Biochemist: A proline lies in a loop of our target, just after a glycine and an arginine, at the site facing the nanobody. The target is UPF0215 protein DRN14_05290 from Candidatus Thermoplasmatota.

Target sequence: MAVKRHLRALGVDDAPFRRGQGECTLVGVLVRAPSYVEGFVLGRVSVDGEDATGEIARMANSRIGRVANVIMVNGVAVAGLNVVDLRGLSRLTGRPVISVSKNRPRRGLFLRALKKVPRWEERWRLIEDLETVEIDGLYVHPVGLGIEDLRKVIENFQFRGKYPEPLRIAHLLARALVMGESKG

Starting nanobody, numbered sequentially: QVQLQESGGGLVQAGGSLRLSCAASGHTFRNYAMGWFRQAPGKEREFVGAIDRSDGGTSYADSVKDRFTISRDNAKNTVYLEMNNLKPEDTAVYYCAAVLFGQGNLDIEERYNYWGQGTQVTVSS

Backbone model:
């Protein structure tokens, strides 16, 4: 047991947005393992923009976010095609970054979508060579953690299911902020 | 859990040198960034310097830059603070601290999960 039970993660997810909406709300949830919520921080990014990395870094470096040991993001992009530079985010925050997806990445389909927005080659370069690790049916892209530590971090944040609690809670809150209630 | 124990504090004349050590218990020392903080009487605790968990580097407060050097020995689970050209204003209780998975932004005191009890350094005129 190398990873300690006092481990904290900031889980980041985007809120629902409508077609034509220029901005999207991000939710960051600070969780002490496995599921104790210690606080929240909100952010805003442009739909299909290029500001997700900087905004998530600001959230992670805020008073609430700066105590987190690791940062978890739902997928490699938020707010549509606003790609998260996972390596850059790790550098800007001084912490490991983990992208988590419930579904197997469809890289060809994602690339096809990217080609429809500005600077698509640069966005693709941020994700094209990411390592993908399958853990408990999840597809994870780690930055700054070895495989053994990655598994332990994921396990520490699993409570009643396999999906990490920081991301589960962030998703519920993000939906509630826009829709008035979460859908579960 | 990580337990931290500082040693090497004491009385030294201005211009002198002192080496502090901080021994850490536990198996995963390589996963911790290590920081040094100090608190002079009547002042708030302040950052001195830190070394990340990778070989990527050290950072220092401006007041100690070029006089203090931090190093780590992962085989011995120990971090060191070499203090040279000491000044009376360096007089303080020096604390070792650790943060799991730290690799930057190590001057933020609130990030450190584990702290030693401190060791007194007194620099006489």
């Amino acid at each position: 047991m190398a990873v300690k039970r006092h481990l904290r993660a900031l889980g980041v997810d985007d809120a629902p947005f409508r077609r034509g909406q220029g901005e999207c709300t991000l939710v960051g949830v600070l969780v002490r393992a496995p599921s104790y919520v210690e606080g929240f921080v909100l952010g805003r990014v442009s739909v299909d923009g290029e500001d997700a990395t900087g905004e998530i870094a600001r959230m992670a470096n805020s008073r609430i976010g700066r105590v987190a040991n690791v940062i978890m993001v739902n997928g490699v992009a938020v707010a549509g095609l606003n790609v998260v530079d996972l390596r850059g985010l790790s550098r800007l925050t001084g912490r490991p970054v983990i992208s988590v997806s419930k579904n197997r990445p469809r890289r060809g389909l994602f690339l096809r979508a990217l080609k429809k927005v500005p600077r698509w080659e640069e966005r693709w370069r941020l994700i094209e060579d990411l390592e993908t690790v399958e853990i408990d049916g999840l597809y994870v892209h780690p930055v700054g953690l070895g495989i053994e530590d990655l598994r332990k971090v994921i396990e520490n944040f699993q409570f009643r299911g396999k999906y990490p609690e920081p991301l589960r809670i962030a998703h519920l809150l993000a939906r509630a902020l826009v829709m008035g209630e979460s859908k579960g | 859990q990580v337990q931290l124990q500082e040693s090497g504090g004491g009385l030294v004349q201005a211009g002198g040198s002192l080496r502090l050590s901080c021994a850490a218990s536990g198996h995963t020392f390589r996963n911790y960034a290590m920081g040094w903080f100090r608190q002079a009487p009547g002042k708030e605790r302040e950052f001195v310097g830190a070394i990340d968990r990778s070989d990527g580097g050290t950072s220092y407060a401006d007041s100690v830059k070029d006089r203090f050097t931090i190093s780590r020995d992962n085989a011995k689970n120990t971090v060191y603070l070499e203090m040279n050209n000491l000044k009376p204003e360096d007089t303080a209780v020096y604390y070792c601290a650790a943060v799991l998975f730290g690799q930057g932004n190590l001057d933020i005191e609130e990030r450190y999960n584990y702290w030693g009890q401190g060791t007194q350094v007194t620099v006489s005129s």

Structural biologist: Every structure and outcome here is computed rather than measured, with each edit judged from a predicted interface.

Biochemist: What about threonine in place of Gly104 and aspartate in place of Glu110, in the nanobody's CDR3? Gly104 grazes target Thr93 and Gly94, while Glu110 packs against target Arg66 in a salt bridge.

Structural biologist: The pair is expected to hurt, so the starting design stays. The shorter aspartate keeps the salt bridge but not the packing, and binder Gln103 loses its hold on target Ser90 and Arg95. Either edit could be responsible.

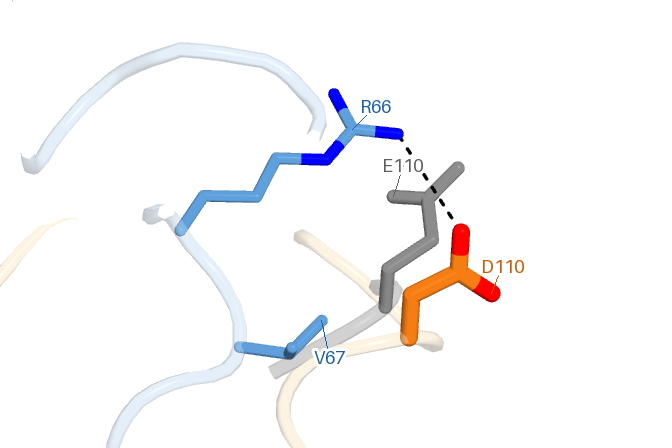
Aspartate in place of Glu110 near target Arg66 and Val67, with the old side chain gray, the new orange and target residues blue. Here and below, any dashes link polar atoms that lie close in one sampled model; the text counts only contacts that most of the models share.

Biochemist: And leucine in place of Gln103? The glutamine packs against target Gly94 and Arg95, and hydrogen-bonds to both their backbones and to Ser90.

Structural biologist: That is predicted to stabilize the complex and becomes the current lead. Leucine keeps only the backbone bond to Gly94 but extends the packing to target Pro96. Nonpolar contact with the proline ring probably outweighs the lost hydrogen bonds.

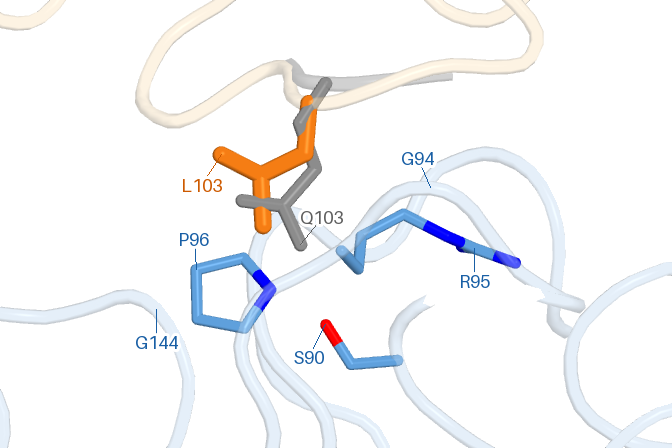
Leucine in place of Gln103, with target Ser90, Gly94, Arg95 and Pro96.

Biochemist: Suppose we add arginine in place of Gly104 and alanine in place of Asn105, which hydrogen-bonds to the backbone of target Leu92 and Thr93.

Structural biologist: This design is expected to be a weaker binder than the current lead. Arginine reaches target Ser90, Arg91 and Gly94, while alanine makes no lasting contact. The pose shifts, and binder Leu100, Leu103 and Arg111 each lose a hydrogen bond, perhaps costing more than the new contacts return.

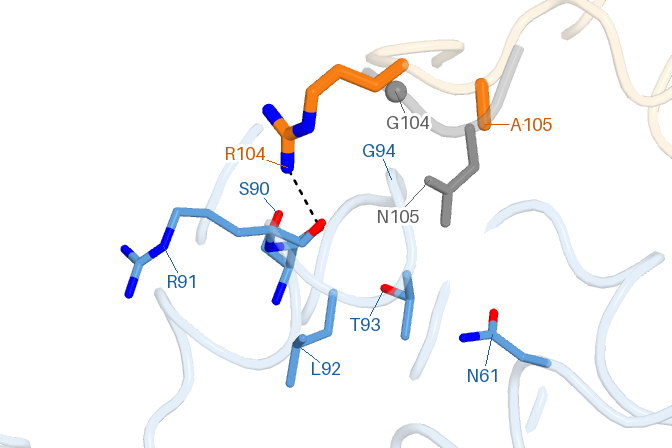
Arginine in place of Gly104 and alanine in place of Asn105, with target Ser90 through Gly94.

Biochemist: What of lysine in place of Asn105 with asparagine in place of Arg111? That CDR3 arginine bonds to the backbone of target Gly94 and packs against Arg95, despite their like charges.

Structural biologist: Together they are predicted to be very damaging. No reliable pose emerges, so I cannot describe new contacts or divide the blame.

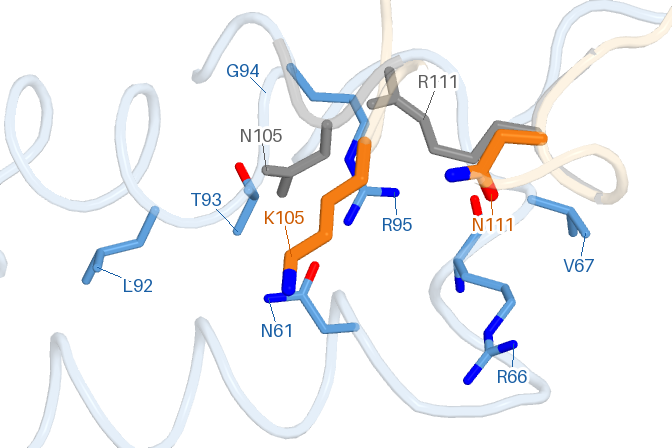
Lysine in place of Asn105 and asparagine in place of Arg111, laid onto the earlier pose near target Arg66, Thr93, Gly94 and Arg95.

Biochemist: How about arginine in place of Asp52 and tryptophan in place of Tyr114? Asp52, in CDR2, has no consistent target contact, and Tyr114, in CDR3, rests on target His6.

Structural biologist: They are expected to help, and both enter the current lead. Arg52 also stays clear of the target, and Trp114 still rests on His6. Some hydrogen bonds disappear elsewhere, but CDR1 gains contacts with target Asp149 and Lys152. The gain may be indirect, and neither edit can be credited alone.

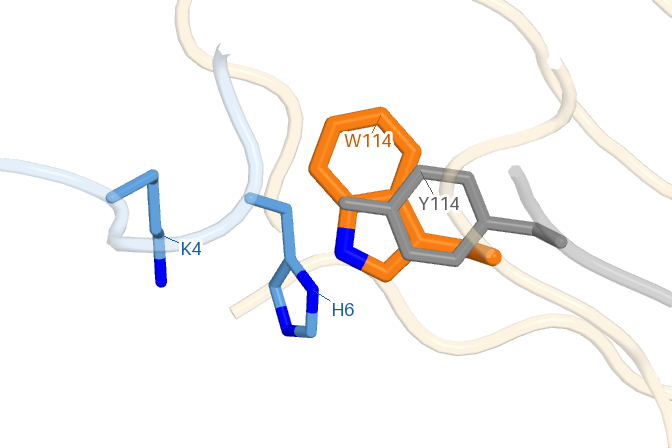
Tryptophan in place of Tyr114, with target Lys4 and His6.

Biochemist: Take histidine in place of Leu103 and tryptophan in place of Glu110. Leucine covers target Gly94 through Pro96, and glutamate pairs with target Arg66.

Structural biologist: This is predicted to destabilize the complex severely, leaving no trustworthy pose. Losing a nonpolar contact and a salt bridge together is a plausible cause.

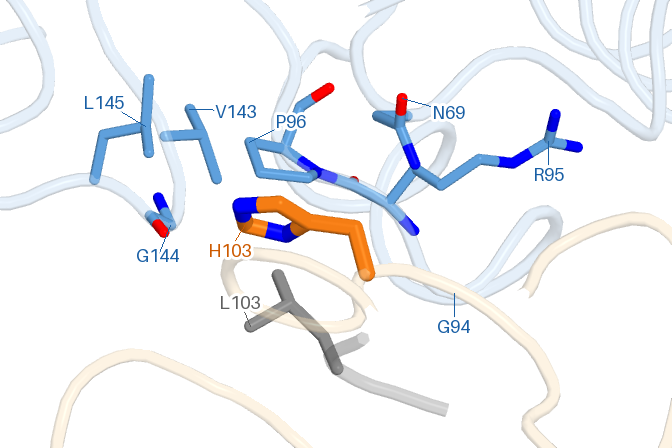
Histidine in place of Leu103, laid onto the earlier pose near target Gly94, Arg95 and Pro96.

Biochemist: What does leucine in place of Arg111 do alone? The arginine now packs against target Arg66, Val67 and Arg95 and bonds to the Gly94 backbone.

Structural biologist: It is expected to hurt badly. Leucine only brushes Arg66, and the recent CDR1 contacts vanish. Arginine's long chain and hydrogen-bonding tip seem to matter more than the nearby like charge.

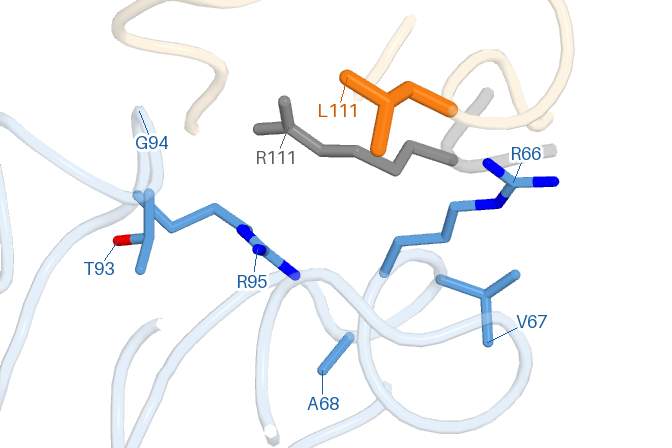
Leucine in place of Arg111, with target Arg66, Val67, Gly94 and Arg95.

Biochemist: And tyrosine in place of Gly102 with aspartate in place of Asn105? Gly102 skims target Gly94, and Asn105 bonds to the backbone of target Thr93.

Structural biologist: I expect a weaker binder from the prediction. Tyrosine adds little contact, aspartate loses the bond, and binder Glu110 loses its salt bridge. Aspartate lacks asparagine's hydrogen-bond donor, which may contribute.

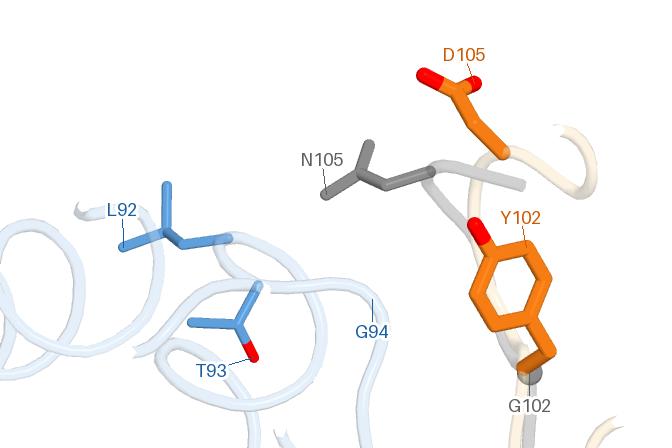
Tyrosine in place of Gly102 and aspartate in place of Asn105, with target Leu92, Thr93 and Gly94.

Biochemist: In CDR1, consider glycine in place of Thr28 and tyrosine in place of Phe29. The Thr28 backbone bonds to target Lys152, and Phe29 packs against target Asp149 and Lys152.

Structural biologist: These are predicted to be advantageous, and the current lead takes both. Those contacts persist, and tyrosine adds a hydrogen bond to target Asn156. Its hydroxyl plausibly secures the ring against this polar helix, though glycine may contribute too.

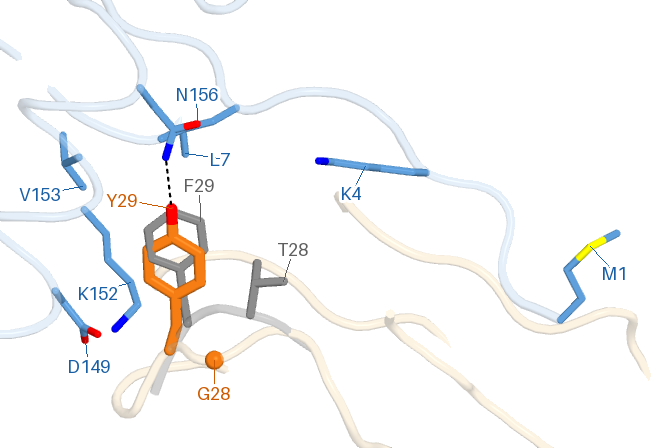
Glycine in place of Thr28 and tyrosine in place of Phe29, with target Asp149, Lys152 and Asn156.

Biochemist: Then what about phenylalanine in place of Tyr29, with tyrosine in place of Leu103, which still covers target Gly94 through Pro96?

Structural biologist: That is expected to be a much weaker binder. Tyr103 keeps the packing and bonds to target Ser90 and the Arg95 backbone. But the pose shifts, Phe29 disengages, and binder Gly28, Arg30 and Asn31 lose their backbone bonds to the helix. The trouble appears to lie in CDR1.

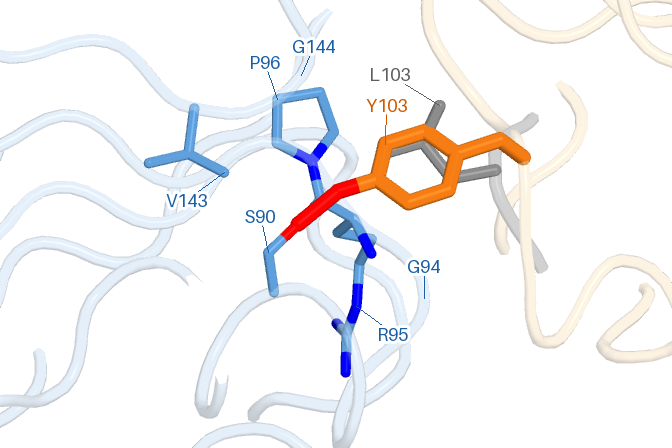
Tyrosine in place of Leu103, with target Ser90, Gly94, Arg95 and Pro96.

Biochemist: How does asparagine in place of Leu103 fare alongside proline in place of Ile108, a CDR3 residue grazing target Arg66?

Structural biologist: The predicted damage is large. Asparagine contacts Gly94 but misses Arg95 and Pro96, and proline makes no lasting contact. Lost packing is one likely cause, although proline could also distort the loop.

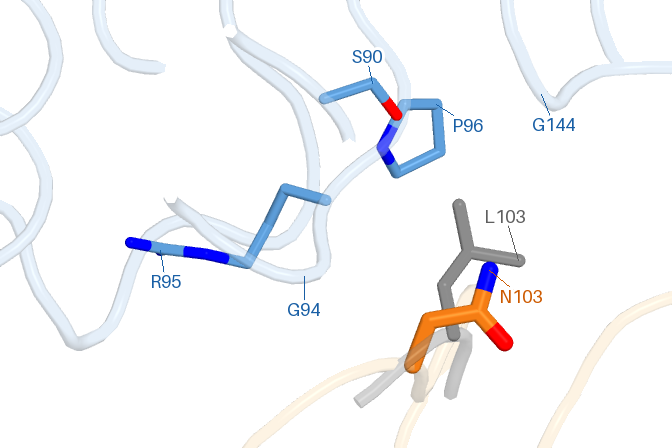
Asparagine in place of Leu103, with target Gly94, Arg95 and Pro96.

Biochemist: And arginine in place of Leu103, by itself, on that same target loop?

Structural biologist: It is predicted to destabilize the complex greatly. Arginine bonds to target Ser90 and packs against Arg95 and Gly144, but leaves Gly94 and Pro96. As with glutamine, reaching Ser90 seems a poor substitute for covering the proline.

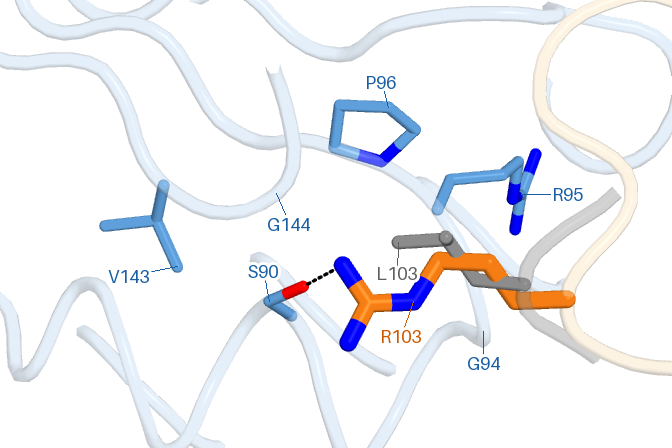
Arginine in place of Leu103, with target Ser90, Arg95, Pro96 and Gly144.

Biochemist: Consider threonine in place of Ile108 and phenylalanine in place of Arg111. Ile108 grazes target Arg66, while Arg111 now hydrogen-bonds with target Arg66 and Asn69 and packs against Val67 and Arg95.

Structural biologist: They are expected to hurt considerably. Threonine has no persistent contact, and phenylalanine retains only the Arg95 packing. That fits the leucine result at 111, suggesting nonpolar bulk cannot replace arginine, though threonine may share the blame.

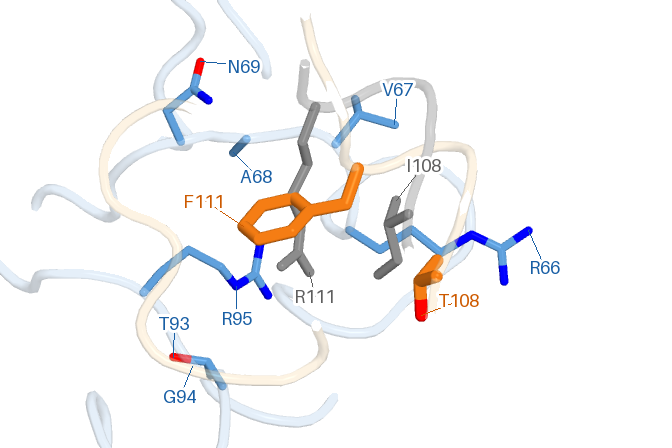
Threonine in place of Ile108 and phenylalanine in place of Arg111, with target Arg66, Val67, Asn69 and Arg95.

Biochemist: What about tryptophan in place of Phe101, together with arginine in place of Leu103? Phe101 nestles among target Pro96, Leu145, Asp149 and Val153, beside the loop that leucine covers.

Structural biologist: The combination is predicted to be highly damaging. Tryptophan keeps those contacts, adds target Leu7 and Asn69, and bonds to Asp149, while Arg103 holds only Ser90. That arginine is already costly alone, so we learn just that tryptophan does not rescue it.

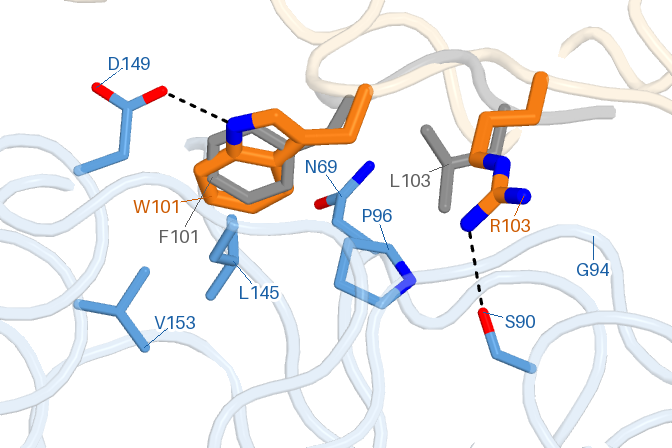
Tryptophan in place of Phe101 and arginine in place of Leu103, with target Ser90, Pro96, Leu145, Asp149 and Val153.

Biochemist: And phenylalanine in place of Tyr29 alone? The tyrosine lies against target Asp149 and Lys152 and bonds to Asn156.

Structural biologist: A far weaker binder is expected. The pose shifts, and CDR1 again loses its ring packing and backbone bonds. This isolates the hydroxyl, which appears to anchor the loop. Phenylalanine does pack here in the earlier design with Thr28, so the need may depend on having Gly28.

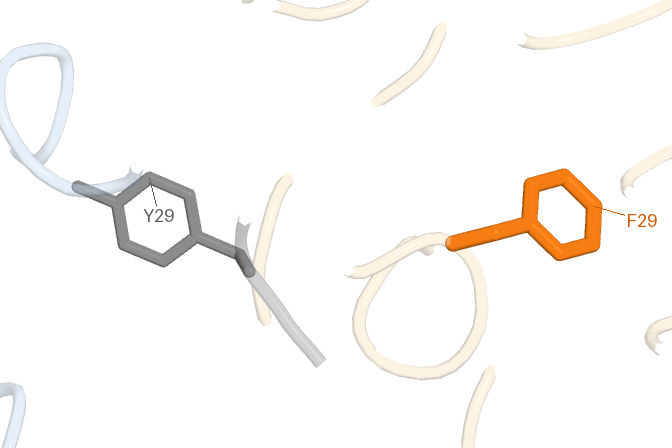
Phenylalanine in place of Tyr29, with the old binder laid onto the new pose and no target residue close enough to draw.

Biochemist: Which design comes out best overall?

Structural biologist: The current lead, carrying Gly28, Tyr29, Arg52, Leu103 and Trp114. It is expected to be a much stronger binder than the starting nanobody, and its interface is confidently predicted.

Its sequence is: QVQLQESGGGLVQAGGSLRLSCAASGHGYRNYAMGWFRQAPGKEREFVGAIRRSDGGTSYADSVKDRFTISRDNAKNTVYLEMNNLKPEDTAVYYCAAVLFGLGNLDIEERYNWWGQGTQVTVSS

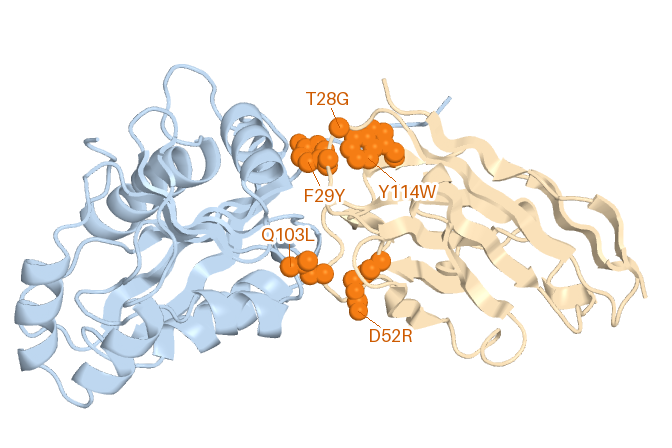
The whole final complex, target pale blue and binder pale orange, with side chains that differ from the start as orange spheres.

Biochemist: So what does this target want from a binder?

Structural biologist: The predictions favor nonpolar cover around target Pro96, from leucine at binder 103 and an aromatic ring at 101. They favor arginine at 111, bridging target Arg66, Val67, Asn69 and Arg95, and tyrosine at 29, reaching target Asn156 while neighboring CDR1 backbone bonds to Asp149 and Lys152. Binder Asn113, Trp114 and Trp115 also hold the target's N-terminal segment, though their separate contributions are untested.

They disfavor arginine or glutamine at 103, nonpolar replacements at 111, and removing the Tyr29 hydroxyl beside Gly28. Larger residues at 102 or 104 appear only in unfavorable pairs, so the case against them is less certain.